The starting design was a 63-residue minibinder with three helices, and it had no reliably modelled position on its target, a lipid/polyisoprenoid-binding YceI-like domain-containing protein from an unclassified Campylobacter. Every structure described here, and every gain, loss or lack of change, was computed rather than measured.

Target sequence: MRAKFQFLVFSLSLALLSLSSLEAKEYSVDKSSKIAFIASKFLVASVEGQFLEFSGNLSLDENNLITALNGEIIISSVDSKDKDRDKHLLEADFLDEPNFPKGNFIMQSYTPKEGLKGEVKGELSLHGVSKIATFQSELDPSQDKVKLILTSEINIKDFNIQGSFMNGDKIKLDLQTFWNEK

Starting design: SKLEILFTAYLAKMSKLISQYKNTSDEKEKEKLLKKLERAEHGYFKAVAKVTGHKYYAEYANQ

Predicted starting complex, target first:
């Protein structure tokens, strides 16, 4: 009887540990998300664009800390609200879409900050080159869809993207993402 | 040289358009000036490609 009681208590503890691991929540990116970039052209002009076709996965633990994040963009879906500019962005001097049709991000670490702010570090793959990119993150889980704001800055030269000589090499990333529970 | 003349003319044209862009707060005028800047850049690339025999960014300028 005592061994049976100890087994029951031990089994309940294992069940509780299993239940806590099952409390992680999985999400897929909602199509209402905006995957935006801001570039400078001609020293003074700001040009905003976005990628209209994308996918991604987000995992949160019971405390709403990010445990996994990945994303993919379709480079040919670029929209800067000017068809001639979009065509140039796909050319060999910029994104070279025929050879590199997709961009990817895979989170490697998450560092929580005050509130539900944090820092997401991971491997960003663009133009056939992978580099560690760091995003400042802000999560708002309080609405129907989880909102995740990610901001960063990249240098196109780090990705072997030539660009053109009157354009800035630094690109601001401003990702306004919404997530549906799976 | 021909390339120096093209580049100098390009810089002068771009400098004027950039100054106009900086001196306006009207978003419609900024968009119009951005298109003028883009056209001037395409014209420069096209002229350079003709002089240099279709270097790498000649394809870019012909789009």
């Amino acid at each position: 009887m005592r061994a049976k009681f100890q087994f029951l208590v031990f089994s309940l503890s294992l069940a509780l540990l299993s239940l806590s691991s099952l409390e992680a929540k999985e999400y897929s990116v909602d199509k209402s998300s905006k995957i935006a970039f801001i570039a400078s052209k001609f020293l003074v002009a700001s040009v905003e664009g976005q990628f209209l076709e994308f996918s991604g996965n987000l995992s949160l633990d019971e405390n709403n800390l990010i445990t996994a994040l990945n994303g993919e963009i379709i480079i040919s879906s670029v929209d800067s609200k000017d068809k001639d500019r979009d065509k140039h962005l796909l050319e060999a001097d910029f994104l070279d879409e025929p050879n590199f049709p997709k961009g990817n991000f895979i989170m490697q670490s998450y560092t929580p900050k005050e509130g539900l702010k944090g820092e997401v570090k991971g491997e960003l793959s663009l133009h056939g080159v992978s580099k560690i990119a760091t995003f400042q993150s802000e999560l708002d889980p309080s609405q129907d869809k989880v909102k995740l704001i990610l901001t960063s800055e990249i240098n196109i030269k780090d990705f072997n993207i030539q660009g053109s000589f009157m354009n800035g090499d630094k690109i601001k990333l401003d990702l306004q993402t919404f997530w549906n529970e799976k | 040289s021909k390339l120096e003349i093209l580049f100098t003319a390009y810089l002068a044209k771009m400098s004027k358009l950039i100054s106009q862009y900086k001196n306006t707060s009207d978003e419609k005028e900024k968009e119009k000036l951005l298109k003028k800047l883009e056209r001037a850049e395409h014209g420069y690339f096209k002229a350079v490609a003709k002089v240099t025999g279709h270097k790498y960014y000649a394809e870019y300028a012909n789009q």

## Design 1: Tyr60Leu

Tyr60, in the binder's third helix, had no assignable partner in the starting template. The Tyr60Leu variant was predicted to bind about as strongly. Its placement remained uncertain, and the template was unchanged.

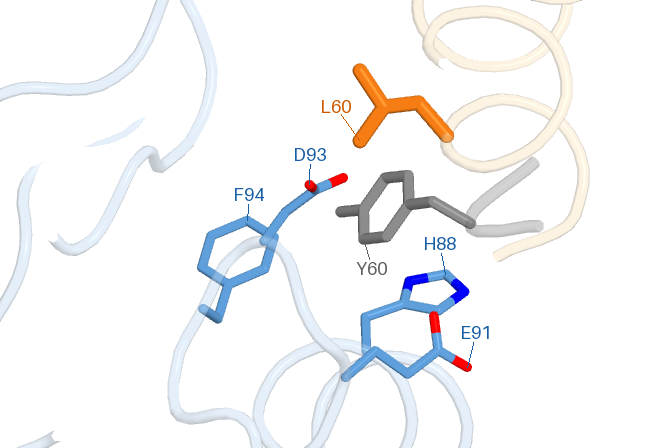
Tyr60Leu with target His88, Glu91, Asp93 and Phe94; the old side chain is gray, the new one orange and target residues blue. Each close-up shows one of several predicted models, with close polar atoms joined by dashes; the text counts only contacts that most of the models share.

## Design 2: Phe7Lys

Phe7, in the first helix, likewise had no definable contacts. Variant Phe7Lys behaved in the calculations as a greatly improved binder and became the template. The complex now had a defined arrangement, with Lys7 against target Phe165. Lysine can lay its methylene groups on a ring while keeping its charge in water, although this one contact hardly explained so large a change.

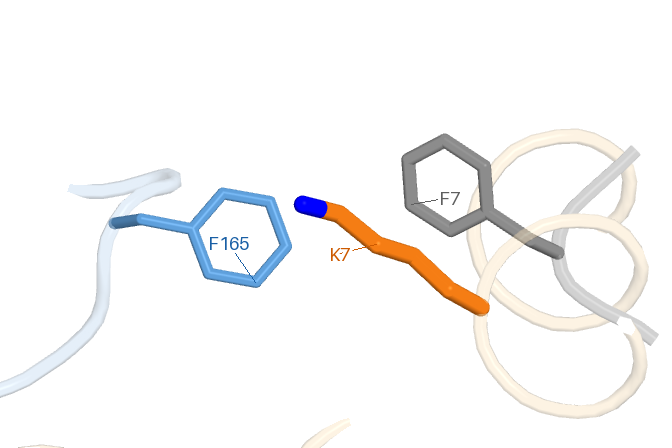
Phe7Lys with target Phe165.

## Design 3: Leu37Met

Leu37, in the second helix, rested on Phe42 in a target loop. Compared with the template, Leu37Met produced roughly equivalent predicted binding and was not retained. Methionine met the same ring, suggesting that either aliphatic side chain could cover it.

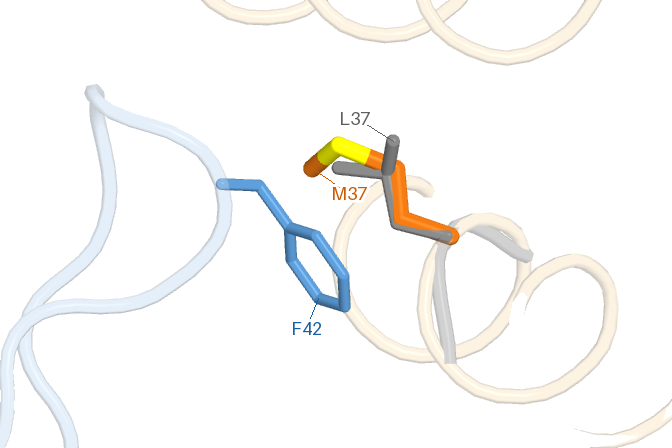
Leu37Met with target Phe42.

## Design 4: Phe45Lys

Phe45 of the second helix lay against target Asp93, Phe94 and Ser164. The Phe45Lys variant was predicted to bind less strongly. Lysine hydrogen-bonded to the backbone of target Gly163 but gave up the ring's packing, and binder Tyr44 and Ala58 lost contact with target Phe165 and Gln162, respectively. One polar bond apparently did not repay these losses.

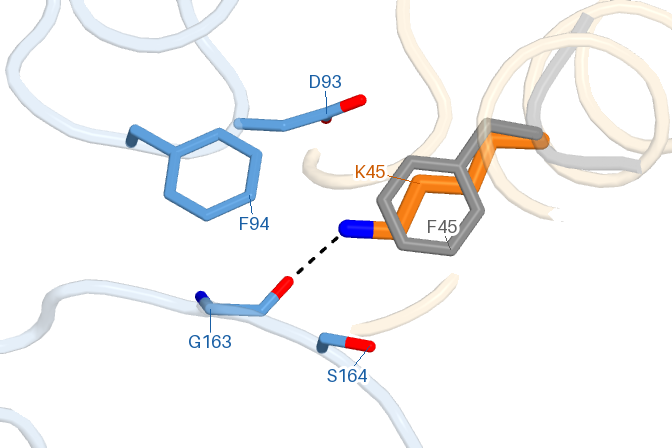
Phe45Lys with target Asp93, Phe94, Gly163 and Ser164.

## Design 5: Leu34Ile/Lys35His

In the second helix, Leu34 touched target Phe42, and Lys35 formed a salt bridge with target Asp82. Variant Leu34Ile/Lys35His behaved as a compromised binder in the model. Ile34 met target Ala45 instead, while the mostly neutral histidine offered Asp82 only a hydrogen bond. Either the lost ring contact or the lost charge pair could have been responsible.

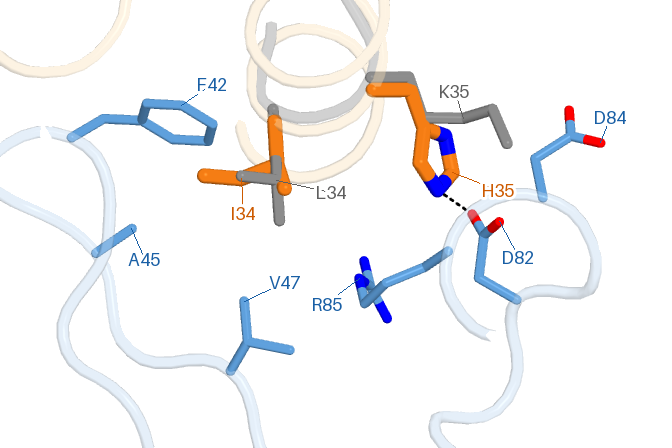
Leu34Ile/Lys35His with target Phe42, Ala45, Val47, Asp82, Asp84 and Arg85.

## Design 6: Phe45Gln

The template still had Phe45 against target Asp93, Phe94 and Ser164. Phe45Gln produced looser predicted binding. Like lysine, glutamine bonded to the backbone of target Gly163, and binder Glu41 gained contact with Ser164. Since a neutral amide also fared poorly, the cost probably lay in losing nonpolar packing more than in adding charge.

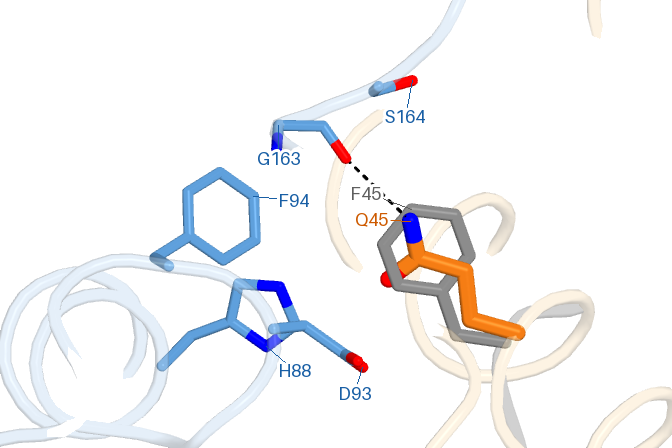
Phe45Gln with target His88, Asp93, Phe94, Gly163 and Ser164.

## Design 7: Tyr56Trp

Tyr56, in the loop before the third helix, leaned on target Glu91 and Ala92. The Tyr56Trp variant was expected to bind far less strongly. The indole lay against His88 and Glu91, while binder His42 lost its packing and hydrogen bond with target His88, and binder Tyr10 left target Met166. The larger ring seemed to be accommodated at the expense of other contacts.

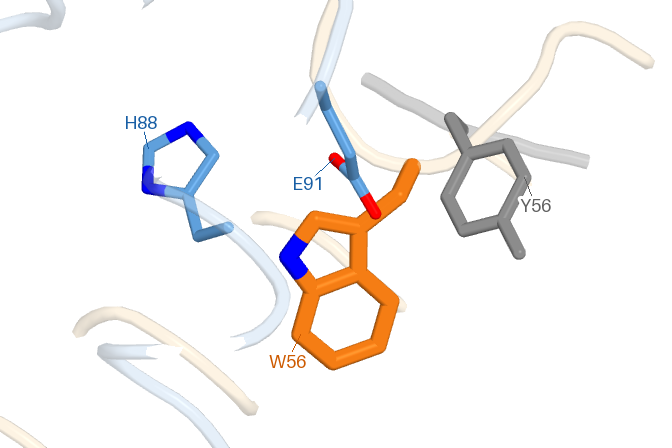
Tyr56Trp with target His88 and Glu91, the old binder laid onto the new pose.

## Design 8: Phe45Leu/Ala61Val

Phe45 contacted target Asp93, Phe94 and Ser164, and Ala61 in the third helix touched target Gln162. Variant Phe45Leu/Ala61Val behaved computationally as an improved binder and became the template. Leu45 kept only Ser164, Val61 stayed on Gln162, and binder Glu41 gained packing on Ser164 and a hydrogen bond to Asn167. A smaller nonpolar residue at 45 may have eased the fit, or valine may have covered Gln162 better; neither substitution was tested alone.

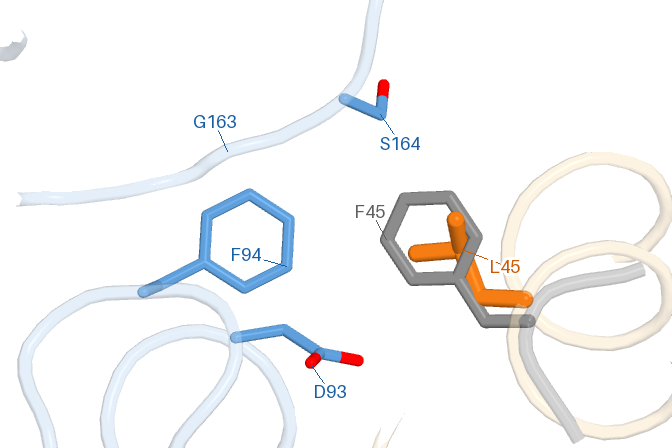
Phe45Leu with target Asp93, Phe94, Gly163 and Ser164.

## Design 9: Glu41Met

Glu41 of the second helix lay against target Phe42 and Ser164 and hydrogen-bonded to Ser164 and Asn167. Compared with the template, Glu41Met produced much looser predicted binding. The binder could no longer be placed with confidence. Methionine has similar reach but accepts hydrogen bonds poorly, so the carboxylate had probably served as an anchor.

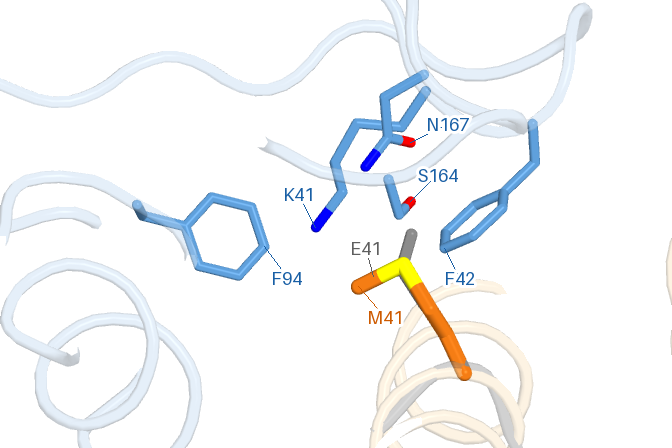
Glu41Met with target Lys41, Phe42, Phe94, Ser164 and Asn167, the variant laid onto the earlier design's pose.

## Design 10: Glu38Gly/Tyr56Trp

Glu38, in the second helix, formed salt bridges with target Lys41 and Arg85 and touched Phe42, although it lay near the like-charged Asp82. Binder Tyr56 rested on target Glu91, Ala92 and Asp93. The Glu38Gly/Tyr56Trp variant was predicted to bind far less strongly, and no dependable arrangement emerged. Glycine removed the charge pairing and may have weakened the helix, but Tyr56Trp had already been damaging alone, so the cost of Glu38Gly remained unknown.

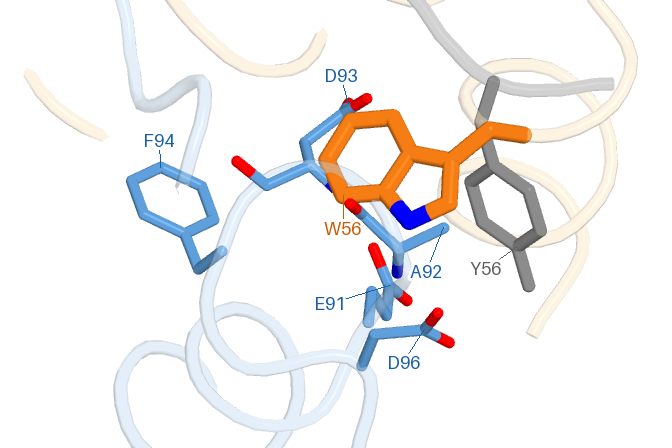
Tyr56Trp with target Glu91, Ala92, Asp93, Phe94 and Asp96, the variant laid onto the earlier design's pose.

## Design 11: Val61Glu

Val61 of the template sat against target Gln162. Variant Val61Glu behaved as a poorer binder in the prediction. Glutamate kept that contact, so the loss had no obvious structural explanation; partly burying a charge may have been costly.

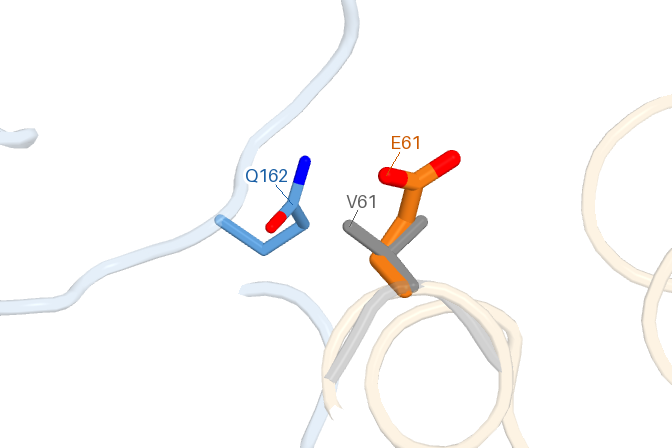
Val61Glu with target Gln162.

## Design 12: Tyr44Phe

Tyr44, in the second helix, packed against target Phe165. Tyr44Phe produced much looser computed binding. The ring contact survived, but binder Val61 lost touch with target Gln162. The hydroxyl appeared to matter, although the contacts did not reveal why.

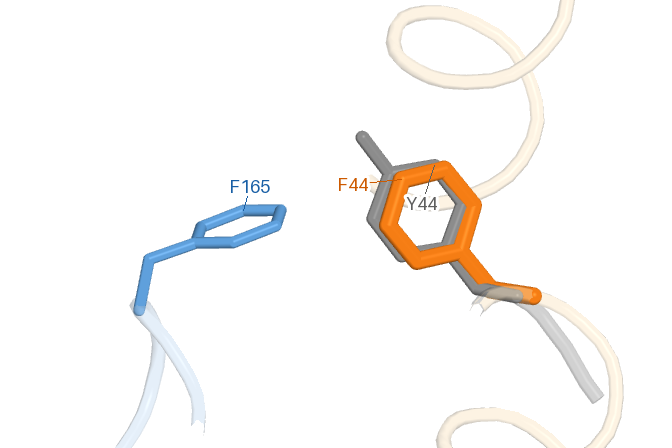
Tyr44Phe with target Phe165.

## Design 13: Tyr56Ser

The binder's loop residue Tyr56 still covered target Glu91, Ala92 and Asp93. The Tyr56Ser variant was predicted to bind more strongly and became the template. Serine only grazed Ala92 and Asp93, but binder Leu45 now reached Asp93, and binder Lys46 formed a salt bridge with Glu91. Together with the tryptophan result, this suggested that bulk at 56 kept the second helix from settling against this acidic target loop.

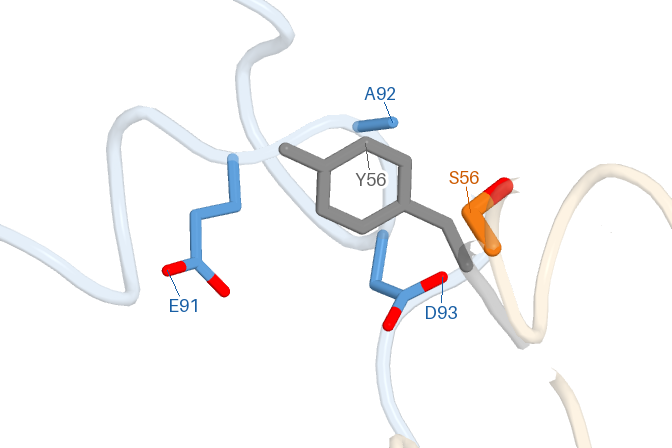
Tyr56Ser with target Glu91, Ala92 and Asp93.

## Design 14: Ala58Lys

Ala58, in the third helix, touched target Asp93 and Gln162 and hydrogen-bonded to Asp93 through its backbone. Variant Ala58Lys behaved in the model as a severely compromised binder. Lysine preserved these contacts and added a bond to the backbone of target Asn160, yet binder Leu45 lost Asp93. The long side chain may have disturbed a close fit, though the contacts only partly accounted for the drop.

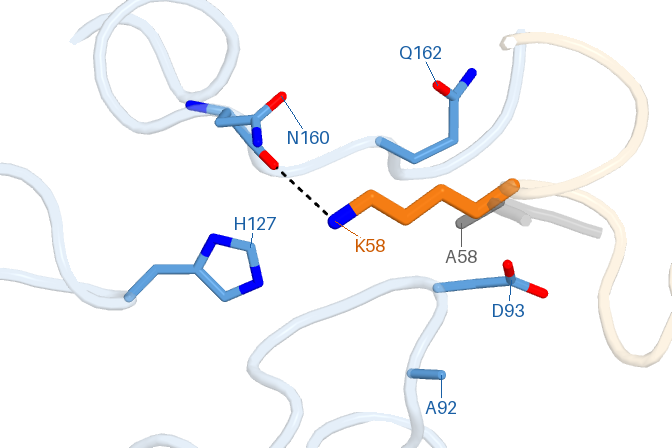
Ala58Lys with target Ala92, Asp93, His127, Asn160 and Gln162.

## Design 15: Tyr10Ser/Tyr57Glu

Tyr10 of the first helix lay on target Phe165 and Met166. Tyr57 of the third helix touched target Gln162 and made a backbone hydrogen bond to Asp93. Compared with the template, Tyr10Ser/Tyr57Glu produced much looser predicted binding. Neither new residue held a consistent contact. Binder Lys7 left Phe165, binder His42 lost its bond to Glu91, and binder Glu41 exchanged its bond to Asn167 for a salt bridge with target Lys41. Removing both rings probably shifted the interface, but their separate roles were unresolved.

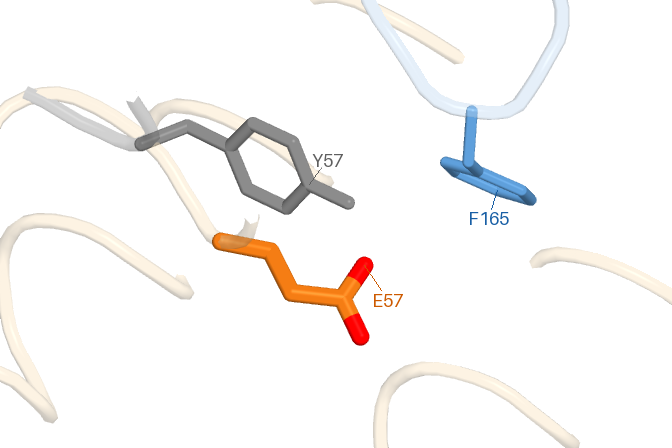
Tyr57Glu with target Phe165, the old binder laid onto the new pose.

## What the predictions favored

The best design was design 13, Phe7Lys/Phe45Leu/Tyr56Ser/Ala61Val. It had a confidently modelled interface and far better predicted binding than the start.

Final design: SKLEILKTAYLAKMSKLISQYKNTSDEKEKEKLLKKLERAEHGYLKAVAKVTGHKSYAEYVNQ

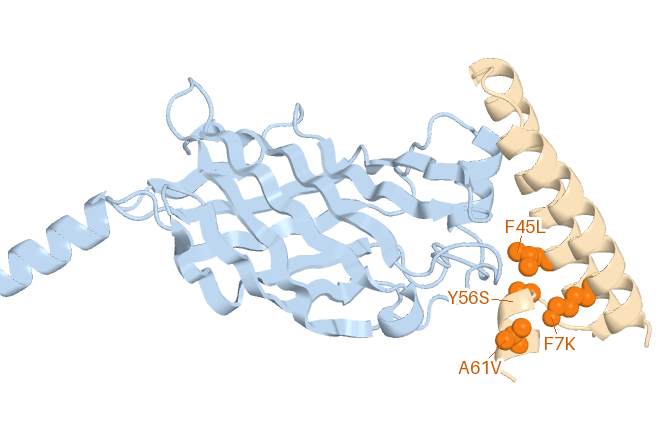
The whole final complex, with the target pale blue, the binder pale orange and side chains that differ from the start as orange spheres.

The modelled interface covered two nonpolar patches on the target. Phe165 and Met166 were met by binder Lys7, Tyr10, Leu11, Met14 and Tyr44, while Phe42, Val44 and Ala45 were met by Met14, Ile18, Tyr21, Lys22, Leu34 and Leu37. Here the predictions favored lysine over phenylalanine at 7 and tyrosine over phenylalanine at 44, and accepted leucine or methionine at 37.

Among polar contacts, the clearest preference was for binder Glu41, bonded to target Ser164 and Asn167. Binder Lys35, Glu38 and Lys46 supplied complementary charges to Asp82, Lys41/Arg85 and Glu91, respectively, and His42 bonded to Glu91, though none of these four was varied alone.

Near target Asp93, Phe94 and Gln162, the predictions favored nonpolar side chains at binder positions 45 and 61 and small ones at 56 and 58, leaving the backbone of Tyr57 and Ala58 close to Asp93. They disfavored lysine or glutamine at 45, tryptophan at 56, lysine at 58, glutamate at 61 and removing the rings at 10 and 57 together.